Q: How does a binder grip a site made largely of leucines and other greasy side chains, with a few charges and stretches of loop backbone among them?

A: It has to fit the nonpolar surface while giving any buried polar groups hydrogen-bond partners. Here the target is a LysR family transcriptional regulator from Hyphomicrobiales, possibly just one domain, and the binder is a nanobody. All structures and outcomes come from a prediction model and may not match real binding.

Q: The target sequence is: MDAEALNTFLTVYRQRGFSNAARVLNRTQPAISHRISLLEQELGIPLFERMSTGIALSQAGRVLLPYP

The starting nanobody, the initial parent sequence, is: QVQLVESGGGVVQPGRSLRLSCAASGSMAYIRLMGWYRQAPGKQRELVASILIDGSYTNYADSVKGRFTISRDNSKNTMYLQMNSLKPEDTAVYYCYALIISGLTASSSGTGFYWGQGTQVTVSS

Modelled complex:
Amino acid sequence: MDAEALNTFLTVYRQRGFSNAARVLNRTQPAISHRISLLEQELGIPLFERMSTGIALSQAGRVLLPYP
Amino acid sequence: QVQLVESGGGVVQPGRSLRLSCAASGSMAYIRLMGWYRQAPGKQRELVASILIDGSYTNYADSVKGRFTISRDNSKNTMYLQMNSLKPEDTAVYYCYALIISGLTASSSGTGFYWGQGTQVTVSS
């Protein structure tokens, strides 16, 4: 299991987007997306969904987060 | 700190069933996902099944769909893997795991992946 992938997931959530997370983590957006995809494969759940308005947190991804 | 202990492994003939258990103890409040991986000799560890803490989503590897069922008993903090119609290809060490997310940063106390020690399942005639 990749702790860096978990950090990437949480950063995308906090920064409200892949572009913002890429900037904060000093990575390219494709590198962020690749890391998220690897985490999804390792966990066997989708973390984000593609929508007509962009990418959004999936229902399963919301369960992973602590309740606000 | 979460401790995971697997049980229920053994040696069985093809076509038989086993039920694996994974008991979680310690600081369990922030477990968000649990699941099973397996590793056969000379092979990479592979995901078998996973379940969200609230039971709302389960996932299975294609090789076990229809034969294996993952479940949880929240009152006992125990996850199960019911393995039916076992095949020699299912022979492996089975590991339970848990993902803890206690905050919105990966450095939050206790956040991370936790693994059991593994239980051997051997399917042979």
């Amino acid at each position: 299991m990749d702790a860096e992938a978990l950090n990437t997931f949480l950063t995308v959530y906090r920064q409200r987007g892949f572009s913002n997370a890429a900037r904060v983590l000093n990575r390219t957006q494709p590198a962020i997306s690749h890391r998220i995809s690897l985490l999804e494969q390792e966990l066997g759940i989708p973390l984000f969904e593609r929508m007509s308005t962009g990418i959004a947190l999936s229902q399963a991804g919301r369960v992973l987060l602590p309740y606000p | 700190q979460v401790q995971l202990v697997e049980s229920g492994g053994g040696v069985v003939q093809p076509g038989r069933s086993l039920r694996l258990s994974c008991a979680a103890s310690g600081s369990m409040a922030y477990i968000r996902l649990m699941g099973w991986y397996r590793q056969a000799p000379g092979k990479q560890r592979e995901l078998v099944a996973s379940i969200l803490i609230d039971g709302s989503y389960t996932n299975y590897a294609d090789s076990v769909k229809g034969r294996f069922t993952i479940s949880r008993d929240n009152s006992k903090n125990t996850m199960y893997l019911q393995m039916n119609s076992l095949k020699p290809e299912d022979t492996a060490v089975y590991y339970c795991y848990a993902l803890i997310i206690s905050g919105l940063t990966a450095s939050s106390s206790g956040t991370g992946f936790y693994w059991g020690q593994g239980t051997q399942v051997t399917v042979s005639s």

Numbering is sequential along each chain, with no antibody scheme, and all substitutions are in the binder. Is Arg32Met/Phe113Met predicted to help or harm binding?

A: It harms predicted binding, badly. In CDR1, Arg32 hydrogen-bonds to the backbone of target Val63, which methionine does not do. In CDR3, Phe113 touches target Met1 and Leu43, while Met113 reaches only Met1. Either loss could be responsible.

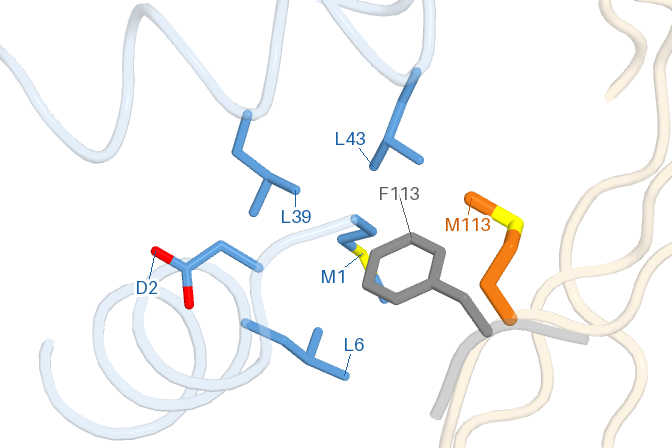
Phe113Met near target Met1 and Leu43, with the old side chain gray, the new one orange and target residues blue. Only one of the repeated predictions is pictured each time, with dashes for its possible hydrogen bonds; the discussion ignores those that don't recur across predictions.

Q: Is the Thr105Tyr/Ser109Pro mutant expected to keep, gain or lose binding?

A: It is expected to gain, and it becomes the parent sequence. Thr105 in CDR3 only grazes target Leu10 and Arg14, whereas tyrosine rests against Arg14, a good partner for an aromatic ring. Position 109 makes no lasting contact, though proline may contribute by stiffening the loop.

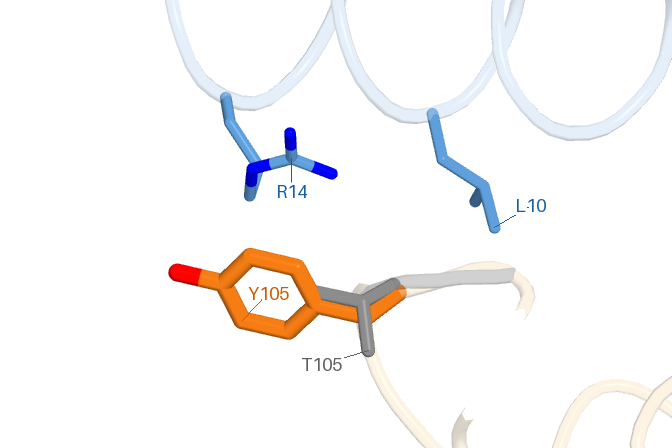
Thr105Tyr beside target Leu10 and Arg14.

Q: With Tyr57Ser/Ser102Met/Tyr105Arg, does the modelled hold on the target change?

A: Yes, it loosens greatly. Tyr57 in CDR2 covers target Ile45 and Pro46, and serine trades that for a hydrogen bond to the target's Leu43 backbone. Arg105 puts a positive charge beside target Arg14, probably causing repulsion. Met102 finds no lasting contact.

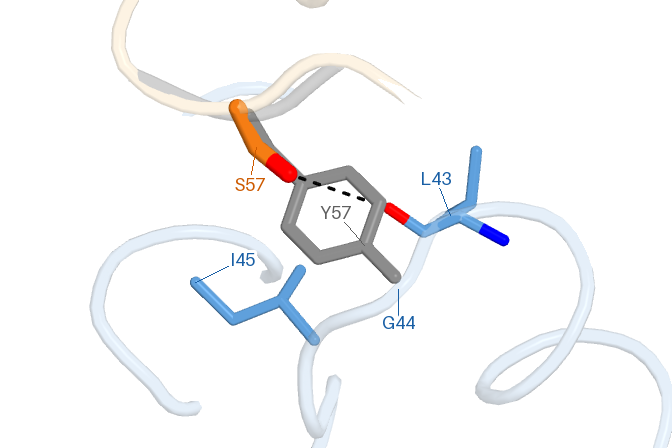
Tyr57Ser near target Leu43, Gly44 and Ile45, with the old binder laid onto the new pose.

Q: Classify predicted binding for Leu33Tyr/Leu52Ile/Tyr105Phe as increased, decreased or unchanged.

A: Decreased. Tyr33 in CDR1 adds a hydrogen bond to the target's Leu43 backbone, both it and Ile52 in CDR2 reach target Ile45, and Phe105 stays on target Arg14. Binder Leu99 loses target Leu43, however, so the new shapes may disturb neighboring packing.

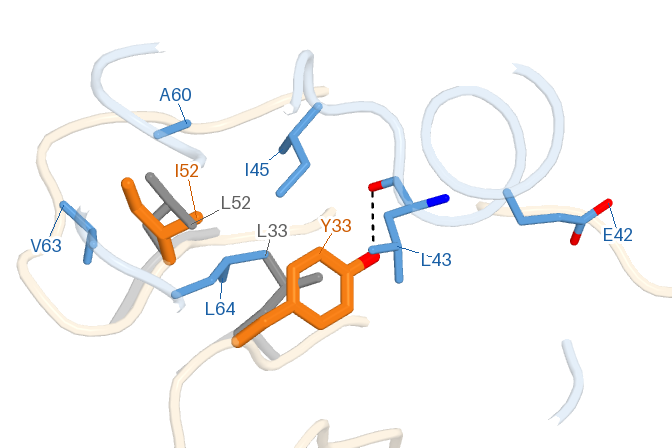
Leu52Ile and Leu33Tyr around target Leu43, Ile45, Ala60 and Val63.

Q: Estimate whether Asp54Phe/Ile101Trp/Phe113Trp improves, impairs or maintains binding.

A: It likely impairs it severely. Phe54 in CDR2 gives up aspartate's contact with target Val63. Trp101 in CDR3 gains target Leu10, Pro66 and a bond to the Leu64 backbone, while Trp113 exchanges target Leu6 for Leu39. Binder residues 97, 99 and 104 each lose a contact, suggesting that the bulky rings displace their neighbors.

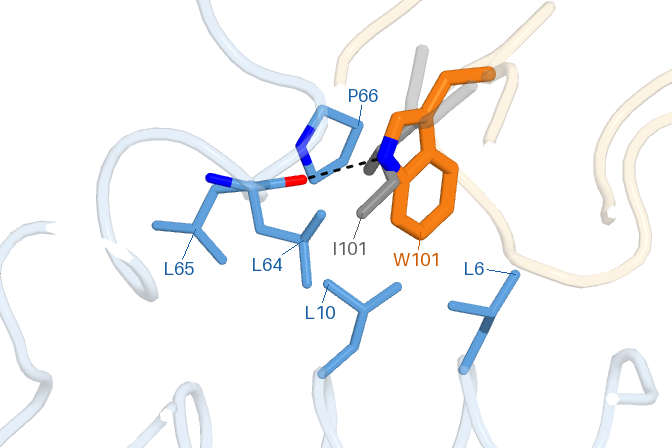
Ile101Trp among target Leu6, Leu10, Leu64 and Pro66.

Q: Does Leu52Phe/Tyr97Phe help or harm, according to the prediction?

A: Neither, really, and the parent sequence stays. Leu52 touches target Ala60 and Val63, and phenylalanine extends this to Leu43, Ile45 and Leu64. Phe97 keeps tyrosine's contact with target Met1. The extra packing may be offset as binder Tyr37 and Ser50 lose their bonds to the backbone of target Glu42 and Leu43.

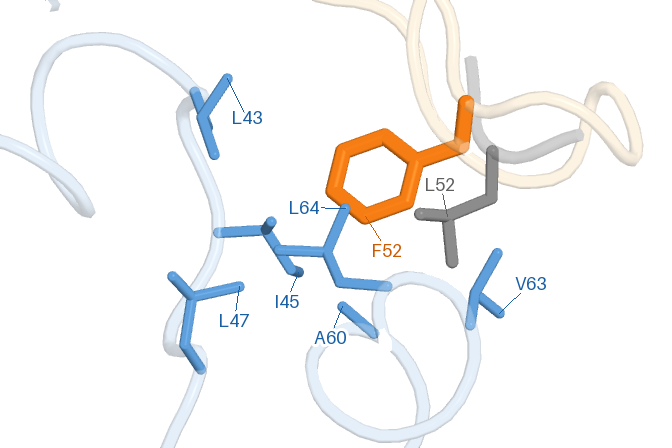
Leu52Phe against target Leu43, Ile45, Ala60, Val63 and Leu64.

Q: Should we expect Arg32Asn/Asp54Ser to keep, gain or lose binding?

A: Expect it to lose binding. Asn32 stays against target Leu64 and adds a hydrogen bond to its backbone, but Ser54 no longer reaches target Val63. That lost contact is a plausible cause, although the substitutions cannot be separated.

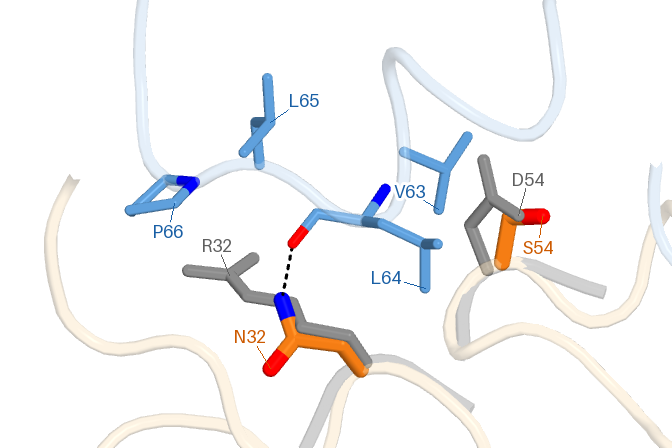
Arg32Asn and Asp54Ser near target Val63 and Leu64.

Q: If we swap in Leu52Ile/Leu104Ser/Phe113Met, is the predicted grip any different?

A: Yes, it is weaker. Leu104 in CDR3 lies against target Tyr13, Arg14 and Pro66, and serine retains only Arg14, including the bond made by the binder's backbone. Met113 drops target Leu6 and Leu43. Ile52 adds target Ile45 and Leu64, apparently too little to compensate.

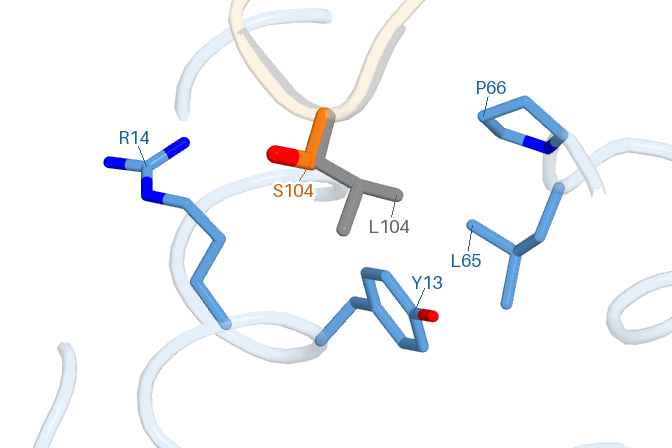
Leu104Ser near target Tyr13, Arg14 and Pro66.

Q: Is computed binding increased, decreased or unchanged by Ser102Ile/Phe113Ile?

A: Decreased. Ile113 keeps target Met1 but loses Leu6 and Leu43, and binder Tyr97 and Trp115 also let go of Met1. Position 102 is hardly in contact either way, so the missing phenylalanine ring is the likelier cause.

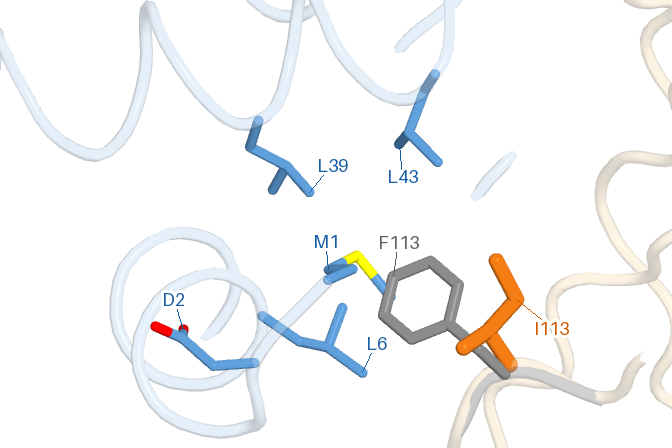
Phe113Ile near target Met1, Leu6 and Leu43.

Q: Would you estimate that Arg32Leu/Ile101Trp/Tyr105Asp improves, impairs or maintains binding?

A: It likely impairs it drastically. The model cannot place this mutant reliably, so its contacts are unknown. The substitutions alter the residues facing target Leu6, Leu64 and Arg14 all at once. Aspartate could in principle pair with that arginine, but nothing here shows it does.

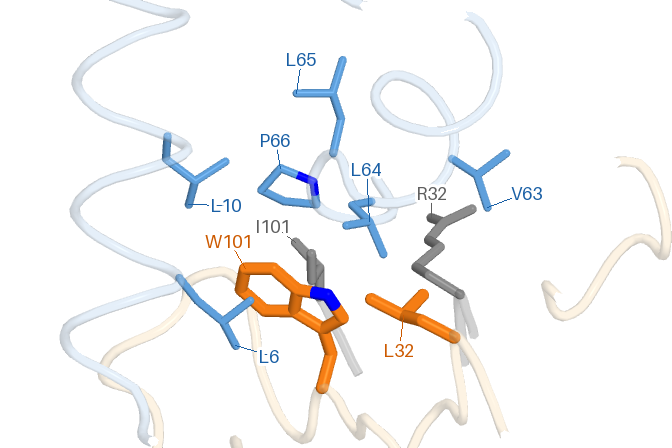
Ile101Trp and Arg32Leu near target Leu6, Leu10 and Leu64.

Q: Tell me plainly whether Met28Ile/Ile100Val is predicted to help or harm.

A: Neither, and it is not carried forward. Position 28 in CDR1 and position 100 in CDR3 have no lasting target contact before or after, so these conservative substitutions probably leave the interface alone.

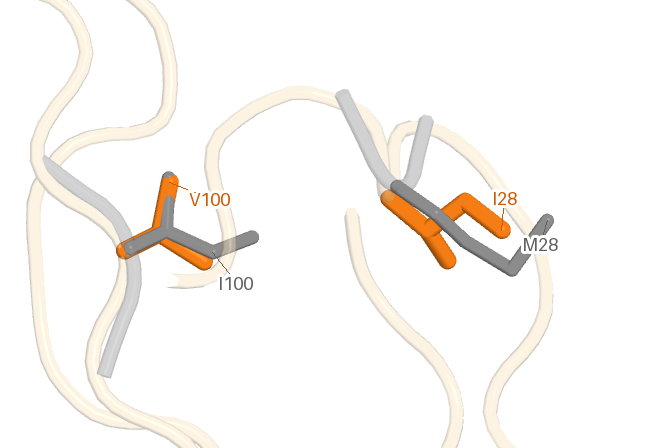
Met28Ile and Ile100Val, with no target residue close enough to be drawn.

Q: Is Arg32Gly/Tyr57Arg/Tyr97Phe expected to keep, gain or lose binding?

A: It is expected to gain, and it becomes the parent sequence. Arg57 preserves the packing on target Ile45 and Pro46, presumably through its long hydrocarbon stem, and Phe97 stays on target Met1. Gly32 largely withdraws from target Leu64. Meanwhile binder Tyr30 bonds to the target's Val63 backbone, and Ile101 shifts from target Leu64 to Phe9 and Leu65. Glycine may make room for this, but no substitution can take sole credit.

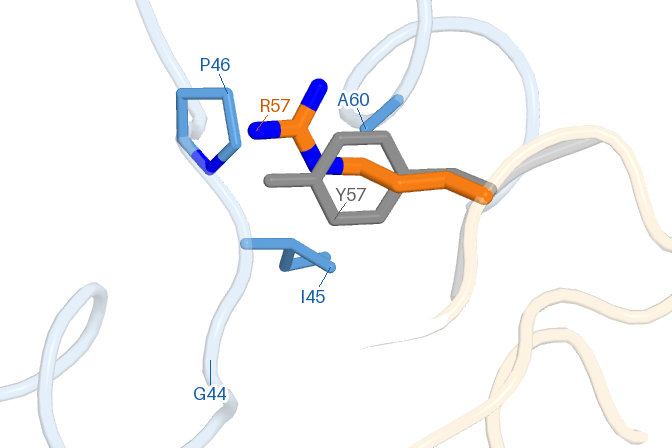
Tyr57Arg beside target Ile45 and Pro46.

Q: Does Tyr30Val/Leu52Met/Phe113Val change how the binder holds on in the model?

A: Yes, it holds far less well. Val30 loses the bond to the target's Val63 backbone, and Val113 touches target Leu6 instead of Leu43. Met52 spreads onto target Ile45 and Leu64, but binder Ser50 loses its bond to target Leu43. These losses probably outweigh the added packing.

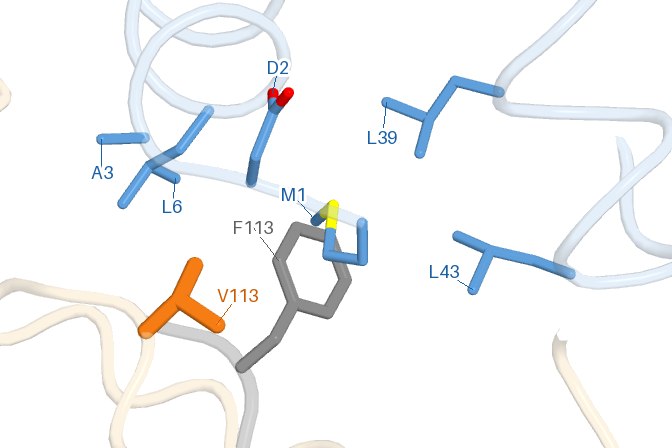
Phe113Val near target Met1, Asp2, Leu6 and Leu43.

Q: Classify the predicted effect of Leu99Gln/Ile101Ser/Thr111Ser on binding.

A: Sharply decreased, with no dependable binding arrangement. In the parent sequence, these CDR3 residues together cover target Leu6, Phe9, Leu10, Leu64 and Leu65. Smaller or more polar side chains are probably poor partners for so greasy a patch.

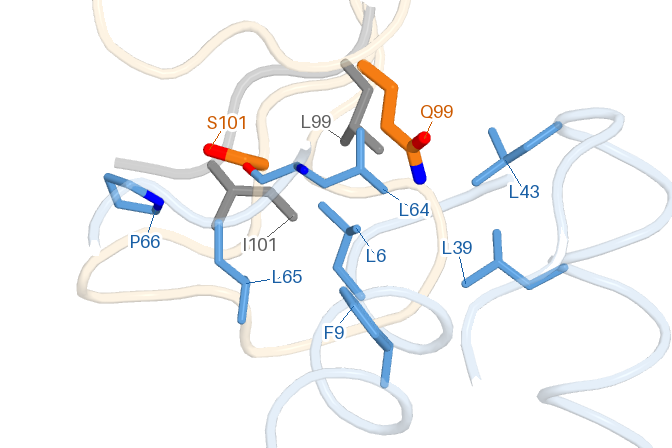
Ile101Ser and Leu99Gln near target Leu6, Phe9 and Leu64, with the mutant laid onto the earlier design's pose.

Q: What is the estimate for Ala29Ser/Tyr30Gly/Gly32Arg: improved, impaired or maintained binding?

A: Likely much impaired. Gly30 loses the bond to target Val63, Arg32 returns to target Leu64, and binder Ile101 moves off target Phe9 and Leu65. Position 29 stays out of contact. This reverses the earlier rearrangement, suggesting that positions 30 and 32 act together.

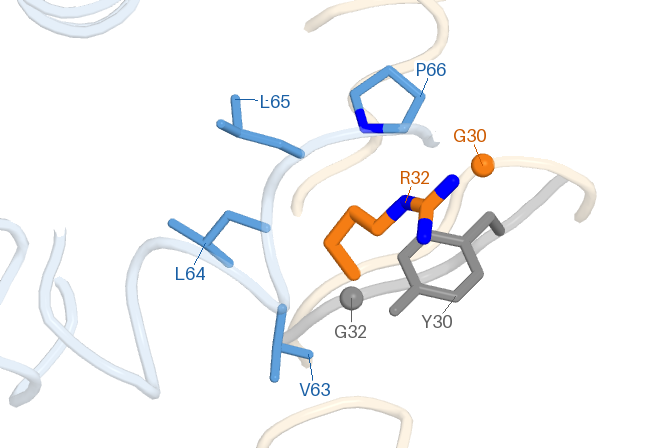
Gly32Arg and Tyr30Gly near target Val63 and Leu64.

Q: Does the model say Leu104Tyr/Ala106Trp helps or harms?

A: It harms predicted binding greatly. Tyr104 keeps leucine's contacts with target Tyr13, Arg14 and Tyr67. Ala106 touches only target Asn7, while tryptophan adds a hydrogen bond to it and reaches target Ala3 and Leu6. The contacts do not explain the loss.

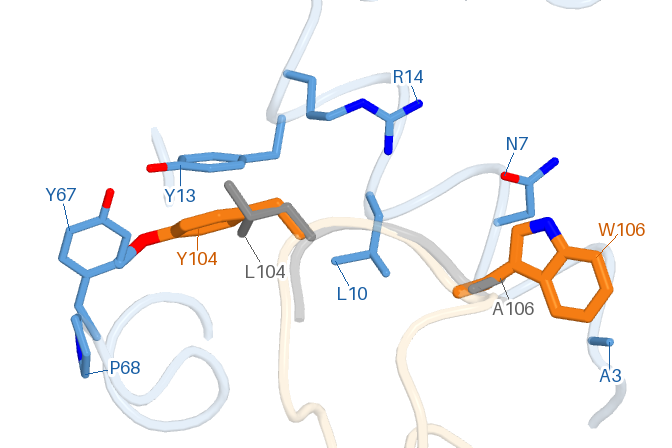
Leu104Tyr and Ala106Trp near target Ala3, Asn7, Tyr13 and Arg14.

Q: Do you expect Ser50Trp/Asn59Leu/Ile101Met to keep, gain or lose binding?

A: I expect a large loss. In CDR2, Trp50 still bonds to the target's Leu43 backbone and now packs against target Leu43 and Ile45, but binder Leu33 loses both, perhaps crowded out. Leu59 stays on target Gly44. Met101 keeps target Leu10 but trades Phe9 and Leu65 for Pro66.

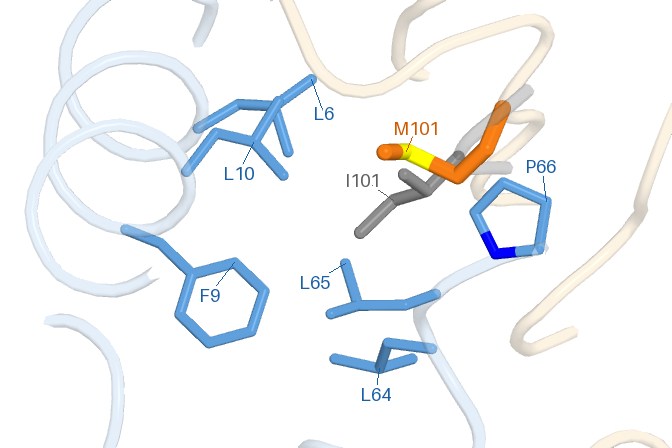
Ile101Met among target Phe9, Leu10, Leu65 and Pro66.

Q: With Tyr30Phe/Leu33Lys, is the predicted hold any different?

A: Yes, it is far weaker, and the model settles on no trustworthy complex. Phe30 lacks the hydroxyl available for bonding to target Val63. Lysine brings a charge to where Leu33 meets target Leu43 and Ile45. Either could be costly.

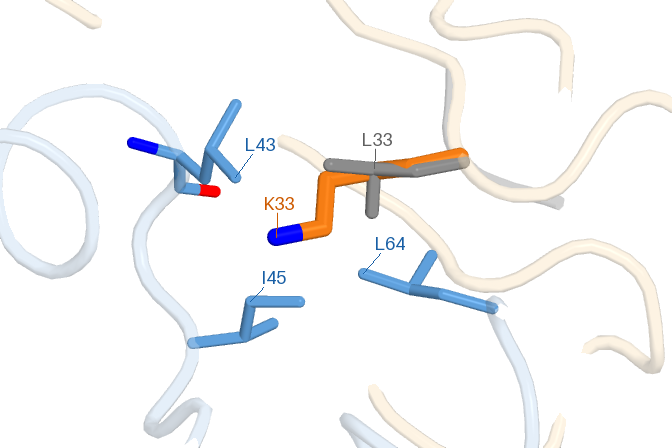
Leu33Lys near target Leu43 and Ile45, with the mutant laid onto the earlier design's pose.

Q: Is modelled binding increased, decreased or unchanged by Ile53Phe/Ser56Thr/Gly103Leu?

A: Greatly decreased. Positions 53 and 56 in CDR2 at most brush target Val63, before and after. Leu103 gains packing on target Pro66 and Tyr67, while binder Leu104 loses Tyr67. CDR3 may need glycine's flexibility, since the contacts alone hardly account for so large a drop.

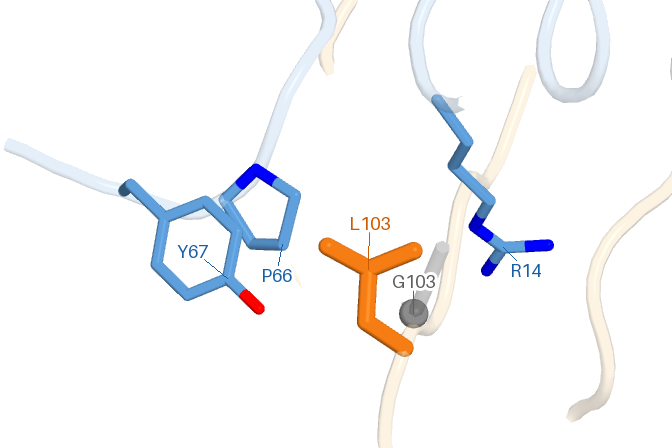
Gly103Leu beside target Pro66 and Tyr67.

Q: Which design comes out best overall?

A: The one carrying Arg32Gly/Tyr57Arg/Tyr97Phe/Thr105Tyr/Ser109Pro, which has a confidently modelled interface and is predicted to bind better than the start: QVQLVESGGGVVQPGRSLRLSCAASGSMAYIGLMGWYRQAPGKQRELVASILIDGSRTNYADSVKGRFTISRDNSKNTMYLQMNSLKPEDTAVYYCFALIISGLYASSPGTGFYWGQGTQVTVSS

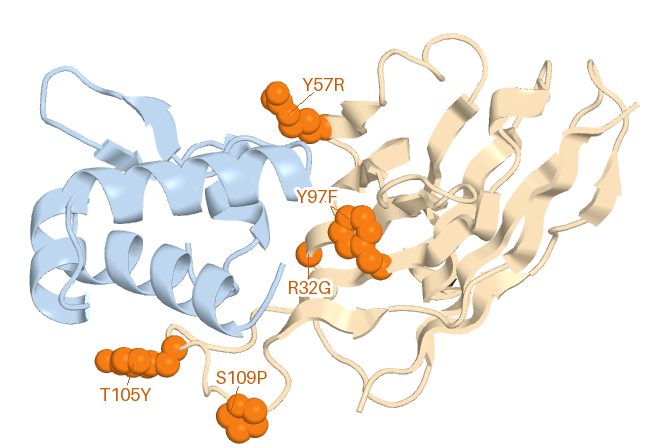
The whole final complex, with the target pale blue, the binder pale orange and side chains that differ from the start as orange spheres.

Q: What does this target want from a binder?

A: The predictions favor well-fitted nonpolar side chains, though substitutions always come in groups, so each preference is an inference. Binder Leu99 and Ile101 cover the target's Leu6, Phe9, Leu10, Leu64 and Leu65 patch, and Leu33 meets target Leu43 and Ile45. Phe113 spans target Met1 and Leu43, and every mutant replacing it fares worse. Leu104 and Tyr105 flank target Arg14, while a long or aromatic residue at 57 covers target Ile45 and Pro46.

Binder Tyr30, Tyr37 and Ser50 supply hydrogen bonds to the target's backbone, with glycine at 32 apparently suiting Tyr30. The predictions argue against charged or polar residues at 33, 99 and 101, positive charge beside target Arg14, and added bulk at 50, 101, 103 or 106, even when it brings more contacts.